The target is a thioredoxin from Mycoplasmatota, a small redox protein with an active-site cysteine pair.

Target sequence: MNKNDNLNLRLIDFYAEWCGPCKVVAKMLEEISGQLTDVVFEKMNVDEDRDSVKNLGITSIPTVILFKNGVEVGRKVGFVFKDVLIAWINDFRN

Starting binder sequence: QSEKFLGGSYFPMILPIKRDGKTHALYGRVKKEGDRWVADVYFRPNAKSDAEIYTAPFEPLPGDVLLKKDLEAKTLEEIMEKVEKAFEEFIAQ

The site runs from the target's active-site region, around W18 and P21, across the T59 to P62 loop to the stretch from R75 to V84. The starting binder pairs the backbone of its first strand with the target's F79 and surrounds F79 and F81 with mostly hydrophobic side chains. Its first helix lies against the target's R75 to V77.

All structures and effects on binding here are computed estimates, presumably reasonable, and none has been measured. Each variant makes substitutions in the baseline, the best binder so far.

## Variant 1: positions 5 and 84

F to H at position 5, with E to K at position 84, is predicted to stabilize the complex. F5 rests against the target's I61, whereas H5 only grazes T59, and the binder's neighbouring L6 gains contact with the target's V46 and T59. K84 touches the target's F81 less than E84 does, and the binder's M13 loses that ring. The repositioned loop may account for the gain, but neither substitution is tested alone. Both enter the baseline.

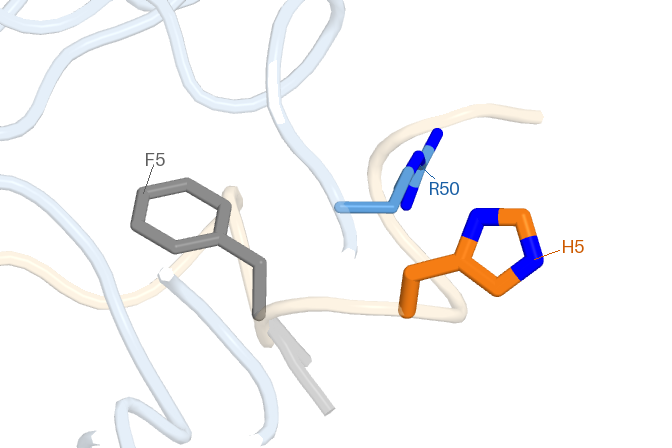
F to H at position 5, old binder overlaid on the new pose, near the target's R50; old side chains are gray, new ones orange and target residues blue. Throughout, dashed lines are the polar contacts of just the one model drawn; the text counts only contacts that most of the models share.

## Variant 2: position 50

With D to S at position 50, predicted affinity falls. D50, in the binder's first helix, lightly touches the target's K76, while serine makes no lasting contact. Removing a negative charge near that lysine plausibly costs more than the binder's L6 recovers by reaching the target's W18.

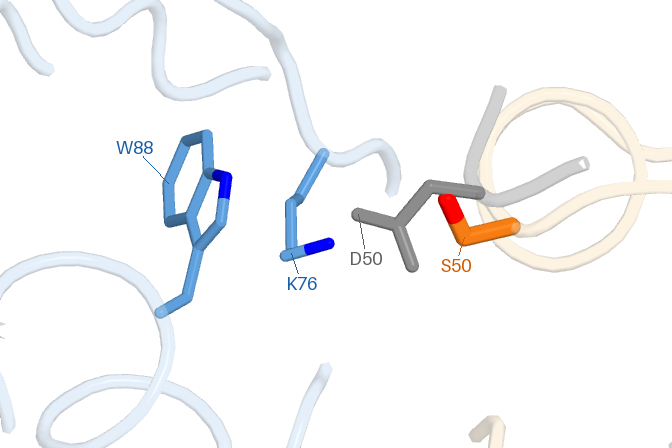
D to S at position 50, with the target's K76 and W88.

## Variant 3: position 9

S to F at position 9 brings a large predicted loss. S9 has no stable contact with the target, and the variant cannot be placed reliably, so contacts offer no explanation. A bulky ring may disturb the loop leading into the binder's first strand.

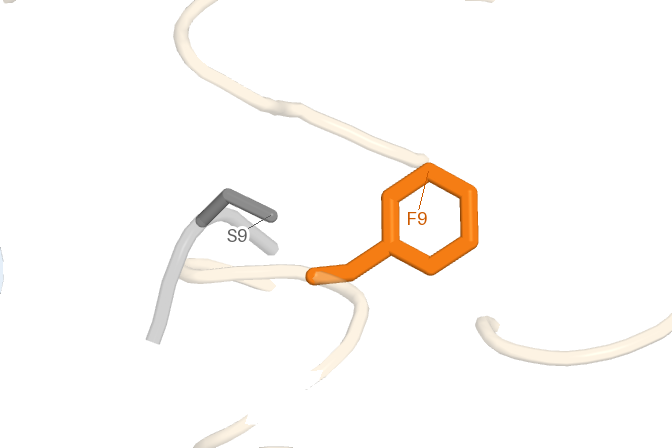
S to F at position 9, with the variant overlaid on the earlier pose.

## Variant 4: positions 13 and 15

M to L at position 13 and L to F at position 15 are together predicted to destabilize the complex severely. In the baseline, these strand residues lie against the target's F79 and F81, respectively. The variant has no trustworthy pose. Both replacements are hydrophobic, which suggests that shape matters here, though either could be responsible.

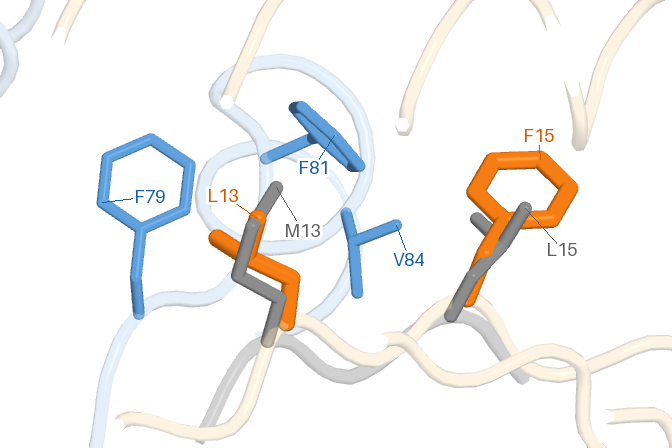
M to L at position 13 and L to F at position 15, with the target's F79, F81 and V84.

## Variant 5: position 3

E to T at position 3 leaves predicted affinity about the same. E3 leans on the target's W18, whereas T3 sits against V46, D47 and R50 and hydrogen-bonds to D47. The binder's K4 takes over at W18 and its Q1 backbone bonds to R50, but its F58 leaves the target's S60. The changes appear to cancel, and E3 stays.

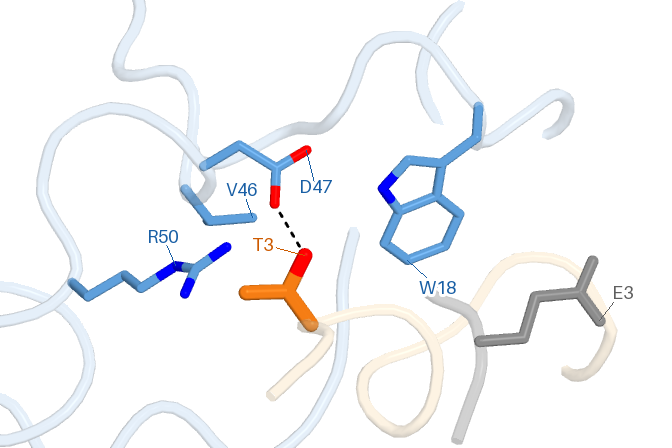
E to T at position 3, old binder overlaid on the new pose, with the target's W18, V46, D47 and R50.

## Variant 6: positions 11 and 50

The modelled interface deteriorates sharply with F to I at position 11 and D to E at position 50. The baseline's F11 spans the target's P21, V25, P62, G78 and F79, while D50 only brushes K76. No dependable pose emerges for the variant. Exchanging a flat, well-surrounded ring for a branched side chain seems the likelier cause, but the pair cannot be separated.

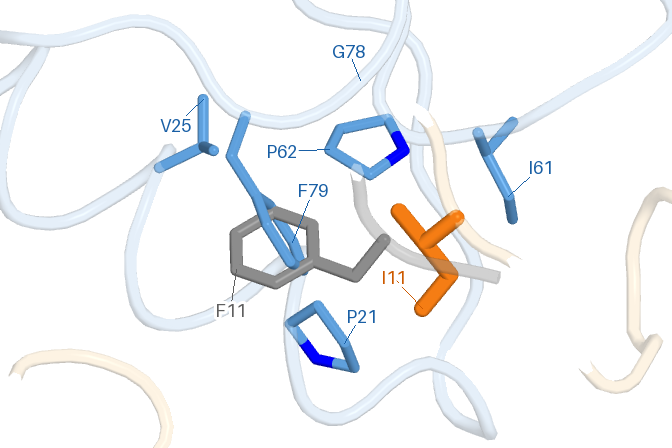
F to I at position 11, with the target's P21, V25, I61, P62, G78 and F79.

## Variant 7: positions 6 and 8

Predicted affinity is lower with L to N at position 6 and G to M at position 8. L6 nestles against the target's V46, T59, S60 and I61, and G8 skims W18. Neither replacement holds a contact. Asparagine is probably too polar for the leucine's patch, and losing glycine may also restrict the loop.

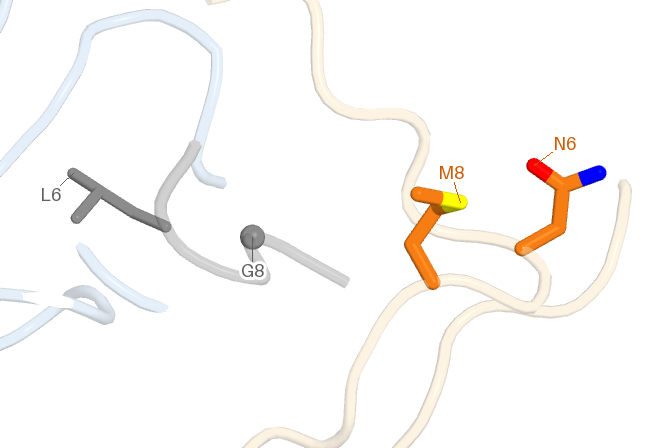
L to N at position 6 and G to M at position 8, with the old binder overlaid on the new pose.

## Variant 8: position 11

F to M at position 11 gives a predicted loss. Methionine keeps the target's P21, G78 and F79 but no longer reaches V25 or P62. Elsewhere, the binder's L6 gains the target's W18 and its F58 loses S60. With the earlier isoleucine variant, this suggests that an aromatic ring suits the surface better than a flexible or branched chain.

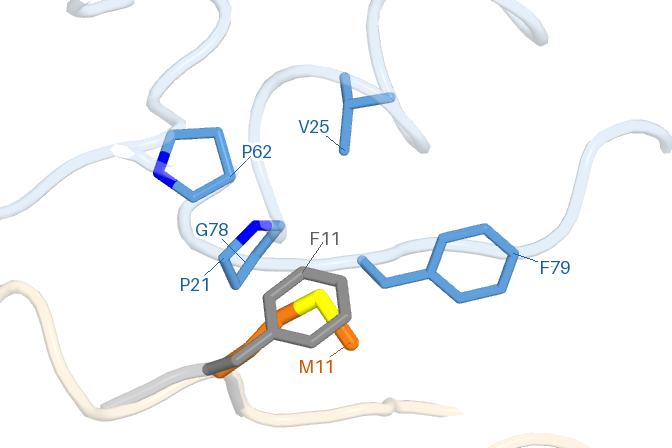
F to M at position 11, with the target's P21, V25, P62, G78 and F79.

## Variant 9: position 10

With Y to K at position 10, predicted affinity rises. Both residues make only glancing contact with the target's I61, so the effect is probably indirect. The binder's E3 now meets the target's V46 and R50 and forms a backbone hydrogen bond with D47. That may outweigh the contacts its F11 loses with P62 and G78, and its F58 with S60. K10 joins the baseline.

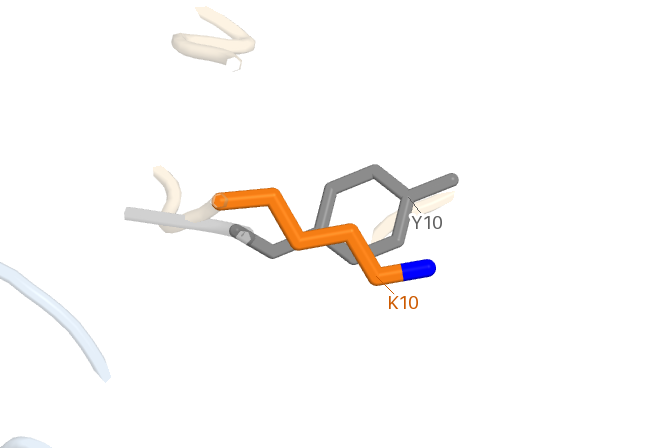
Y to K at position 10 of the binder.

## Variant 10: positions 30 and 59

V to I at position 30, with E to P at position 59, is predicted to destabilize the complex. Neither position holds on to the target before or after, yet the binder's E3 loses its contacts with the target's V46, D47 and R50. A shift within the binder could be responsible, but the contacts do not show how.

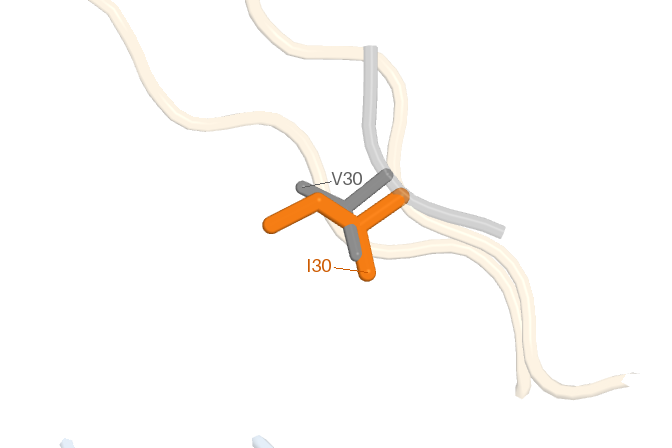
V to I at position 30 of the binder.

## Variant 11: positions 3 and 54

The modelled interface improves with E to Q at position 3 and Y to H at position 54. Q3 gives up a salt bridge with the target's R50 but still lies against it, keeps the backbone bond with D47 and adds a hydrogen bond to the V46 backbone. H54 loses tyrosine's contact with the target's V84 and gains a hydrogen bond to K76, preserving the backbone pairing with V77. Either new bond could explain the gain, and both substitutions are carried forward.

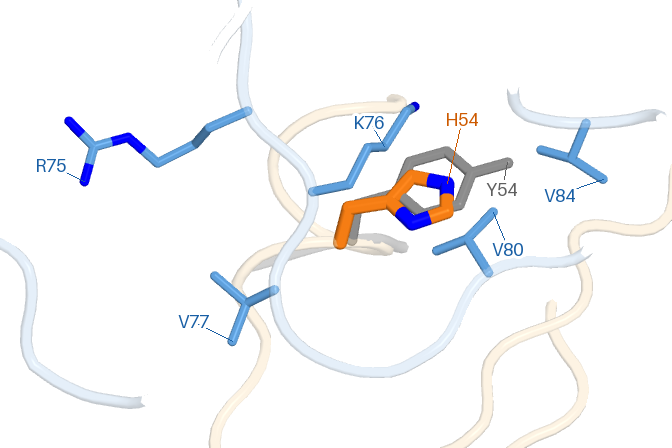
Y to H at position 54, with the target's R75, K76, V77, V80 and V84.

## Variant 12: position 12

P to N at position 12 yields a predicted gain. Both residues pair through the backbone with the target's F79. Asparagine drops the contact with G78, and the binder's H54 leaves the target's V80, so contacts do not explain the result. Removing proline may let the strand adopt a more relaxed geometry. N12 becomes part of the baseline.

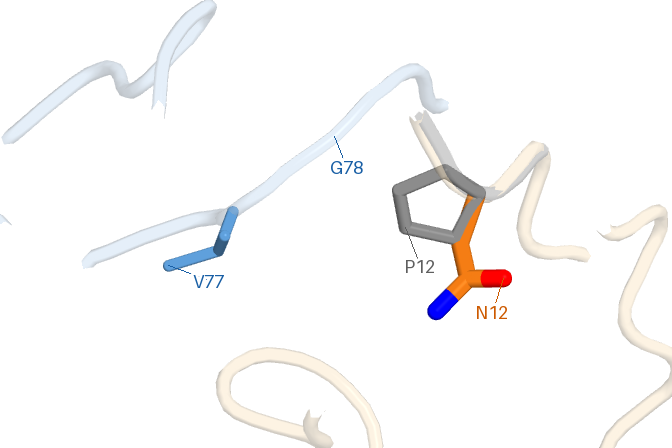
P to N at position 12, with the target's V77 and G78.

## Variant 13: position 87

Predicted affinity falls with F to V at position 87. F87 reaches from the binder's second helix to the target's F81, and valine is evidently too short to do so. The binder's H54 regains the target's V80, but this does not appear to make up for the lost aromatic contact.

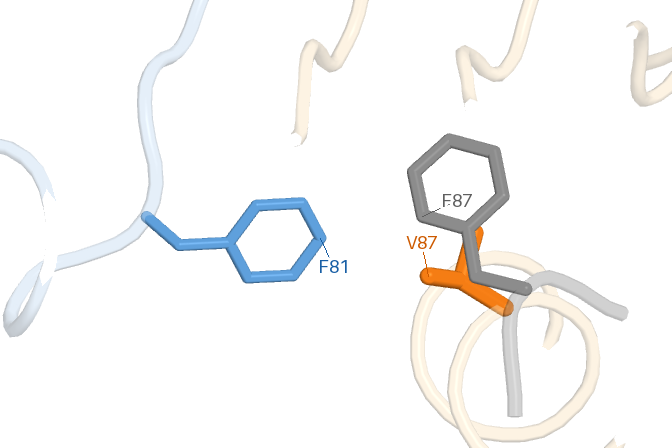
F to V at position 87, with the target's F81.

## Variant 14: positions 6 and 14

Combining L to M at position 6 with I to K at position 14 produces a large predicted loss. M6 keeps the backbone pairing with the target's I61 but shifts from V46 and S60 toward I58. Binder residues 1 to 3 lose hydrogen bonds to the target's R50, W18 and V46. K14 retains the pairing with F79 and adds a bond to the V77 backbone. Either a loosened N-terminus or a charge at the strand interface could be the cause.

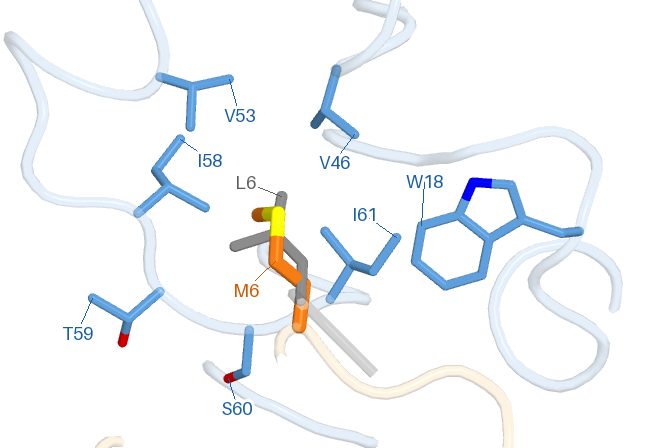
L to M at position 6, with the target's W18, V46, V53 and I58 to I61.

## Variant 15: positions 3 and 13

Predicted affinity is far lower with Q to I at position 3 and M to E at position 13. The baseline's Q3 hydrogen-bonds with the target's V46, D47 and R50, while M13 covers F79 and F81. The variant's placement is too uncertain to interpret. Isoleucine cannot make side-chain hydrogen bonds, and glutamate would put a charge against two aromatic rings, so both are plausible contributors.

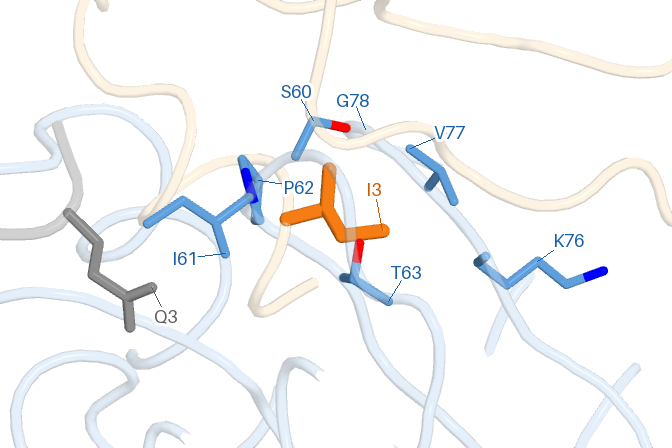
Q to I at position 3, variant overlaid on the earlier pose, with the target's S60 to T63 and K76 to G78.

## Variant 16: positions 1 and 76

Q to M at position 1 and L to F at position 76 are predicted to destabilize the complex greatly. Position 1 keeps its backbone bond to the target's R50. L76 fits against the target's G20 and P21, whereas F76 meets P21, V24 and F79. The binder's G8 and W37 gain contacts with the target's I61 and P21, but its L15 loses F81. The larger ring may push the interface out of alignment, though it is not tested alone.

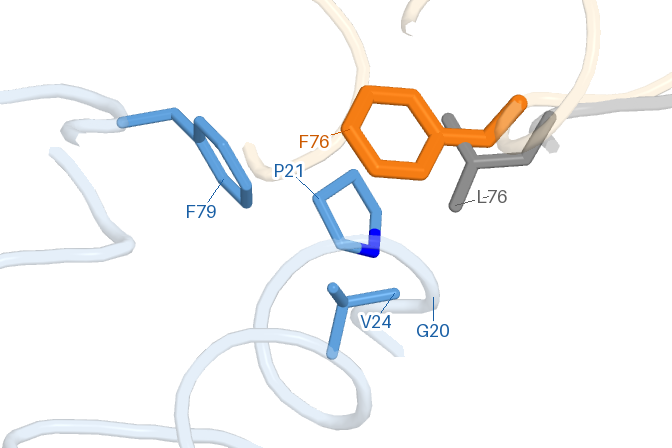
L to F at position 76, with the target's G20, P21, V24 and F79.

## Variant 17: position 2

S to K at position 2 makes no clear difference to predicted affinity. S2 hydrogen-bonds to the target's W18, while lysine lies along W18 and D47. The two interactions seem roughly equivalent, and the baseline keeps serine.

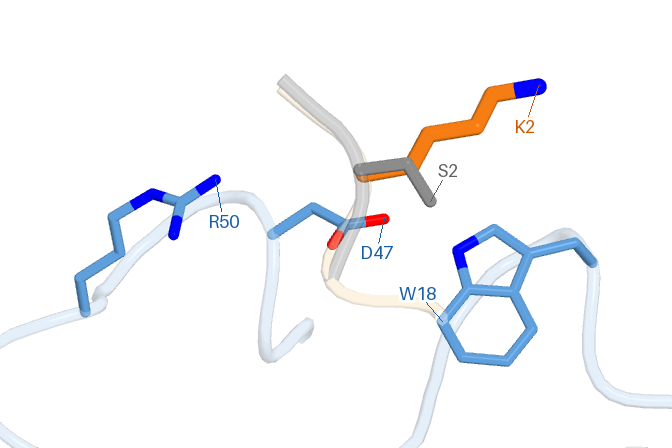
S to K at position 2, with the target's W18, D47 and R50.

## Variant 18: positions 3 and 7

With Q to N at position 3 and G to I at position 7, the modelled interface deteriorates. N3 keeps none of glutamine's contacts with the target's V46, D47 and R50. G7 only skims the target's W18, whereas I7 takes over the S60 contact and I61 backbone pairing from L6. The binder's S2 also loses its bond to W18, while its W37 gains P21. The loop seems to slip by one residue, which either substitution might cause.

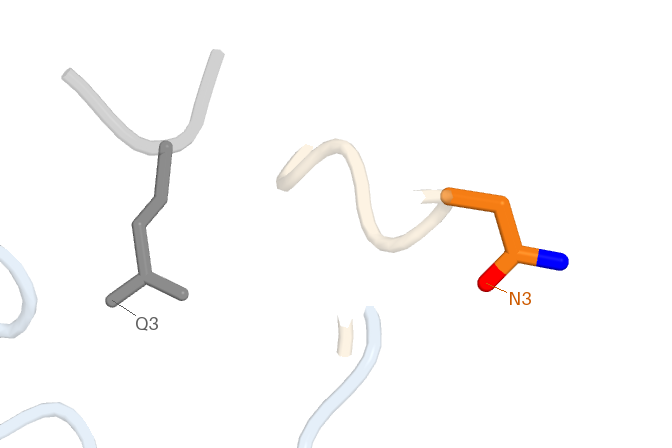
Q to N at position 3 and G to I at position 7, with the old binder overlaid on the new pose.

## What the predictions favor

The best design is variant 12, which carries Q3, H5, K10, N12, H54 and K84. Its interface is confidently modelled, and its predicted affinity is far higher than that of the starting binder.

Final binder sequence: QSQKHLGGSKFNMILPIKRDGKTHALYGRVKKEGDRWVADVYFRPNAKSDAEIHTAPFEPLPGDVLLKKDLEAKTLEEIMEKVKKAFEEFIAQ

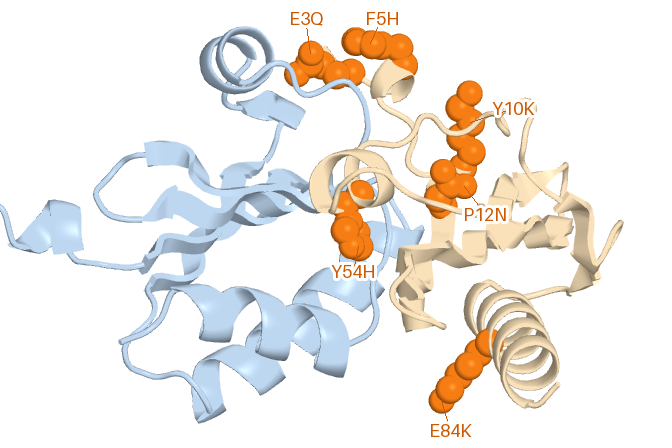
The final complex, with the target pale blue, the binder pale orange and side chains that differ from the start as orange spheres.

The predictions favor a binder strand that pairs with the target's F79 through positions 12 and 14, with asparagine preferred to proline at 12. Around it they favor hydrophobic side chains of particular shapes: aromatic F11 against the target's P21 and F79, M13 and L15 over the F79 and F81 rings, and F87 reaching F81. The binder's L76 and M80 cover the target's G20, P21 and V24.

At one edge, the favored arrangement has the binder's L6 against the target's V46, T59 and S60, paired by backbone with I61, and polar Q3 bonding to V46, D47 and R50. Position 2 accepts serine or lysine beside the target's W18. At the other edge, the binder's acidic D50 forms a salt bridge with the target's K76, to which H54 also hydrogen-bonds.

The clearest things to avoid are a large ring at position 9, methionine in place of the ring at 11, loss of the acid at 50 and a short side chain at 87. Paired substitutions also argue, less conclusively, against replacing L6, M13, I14 or L15, filling the glycine positions 7 and 8, or enlarging L76.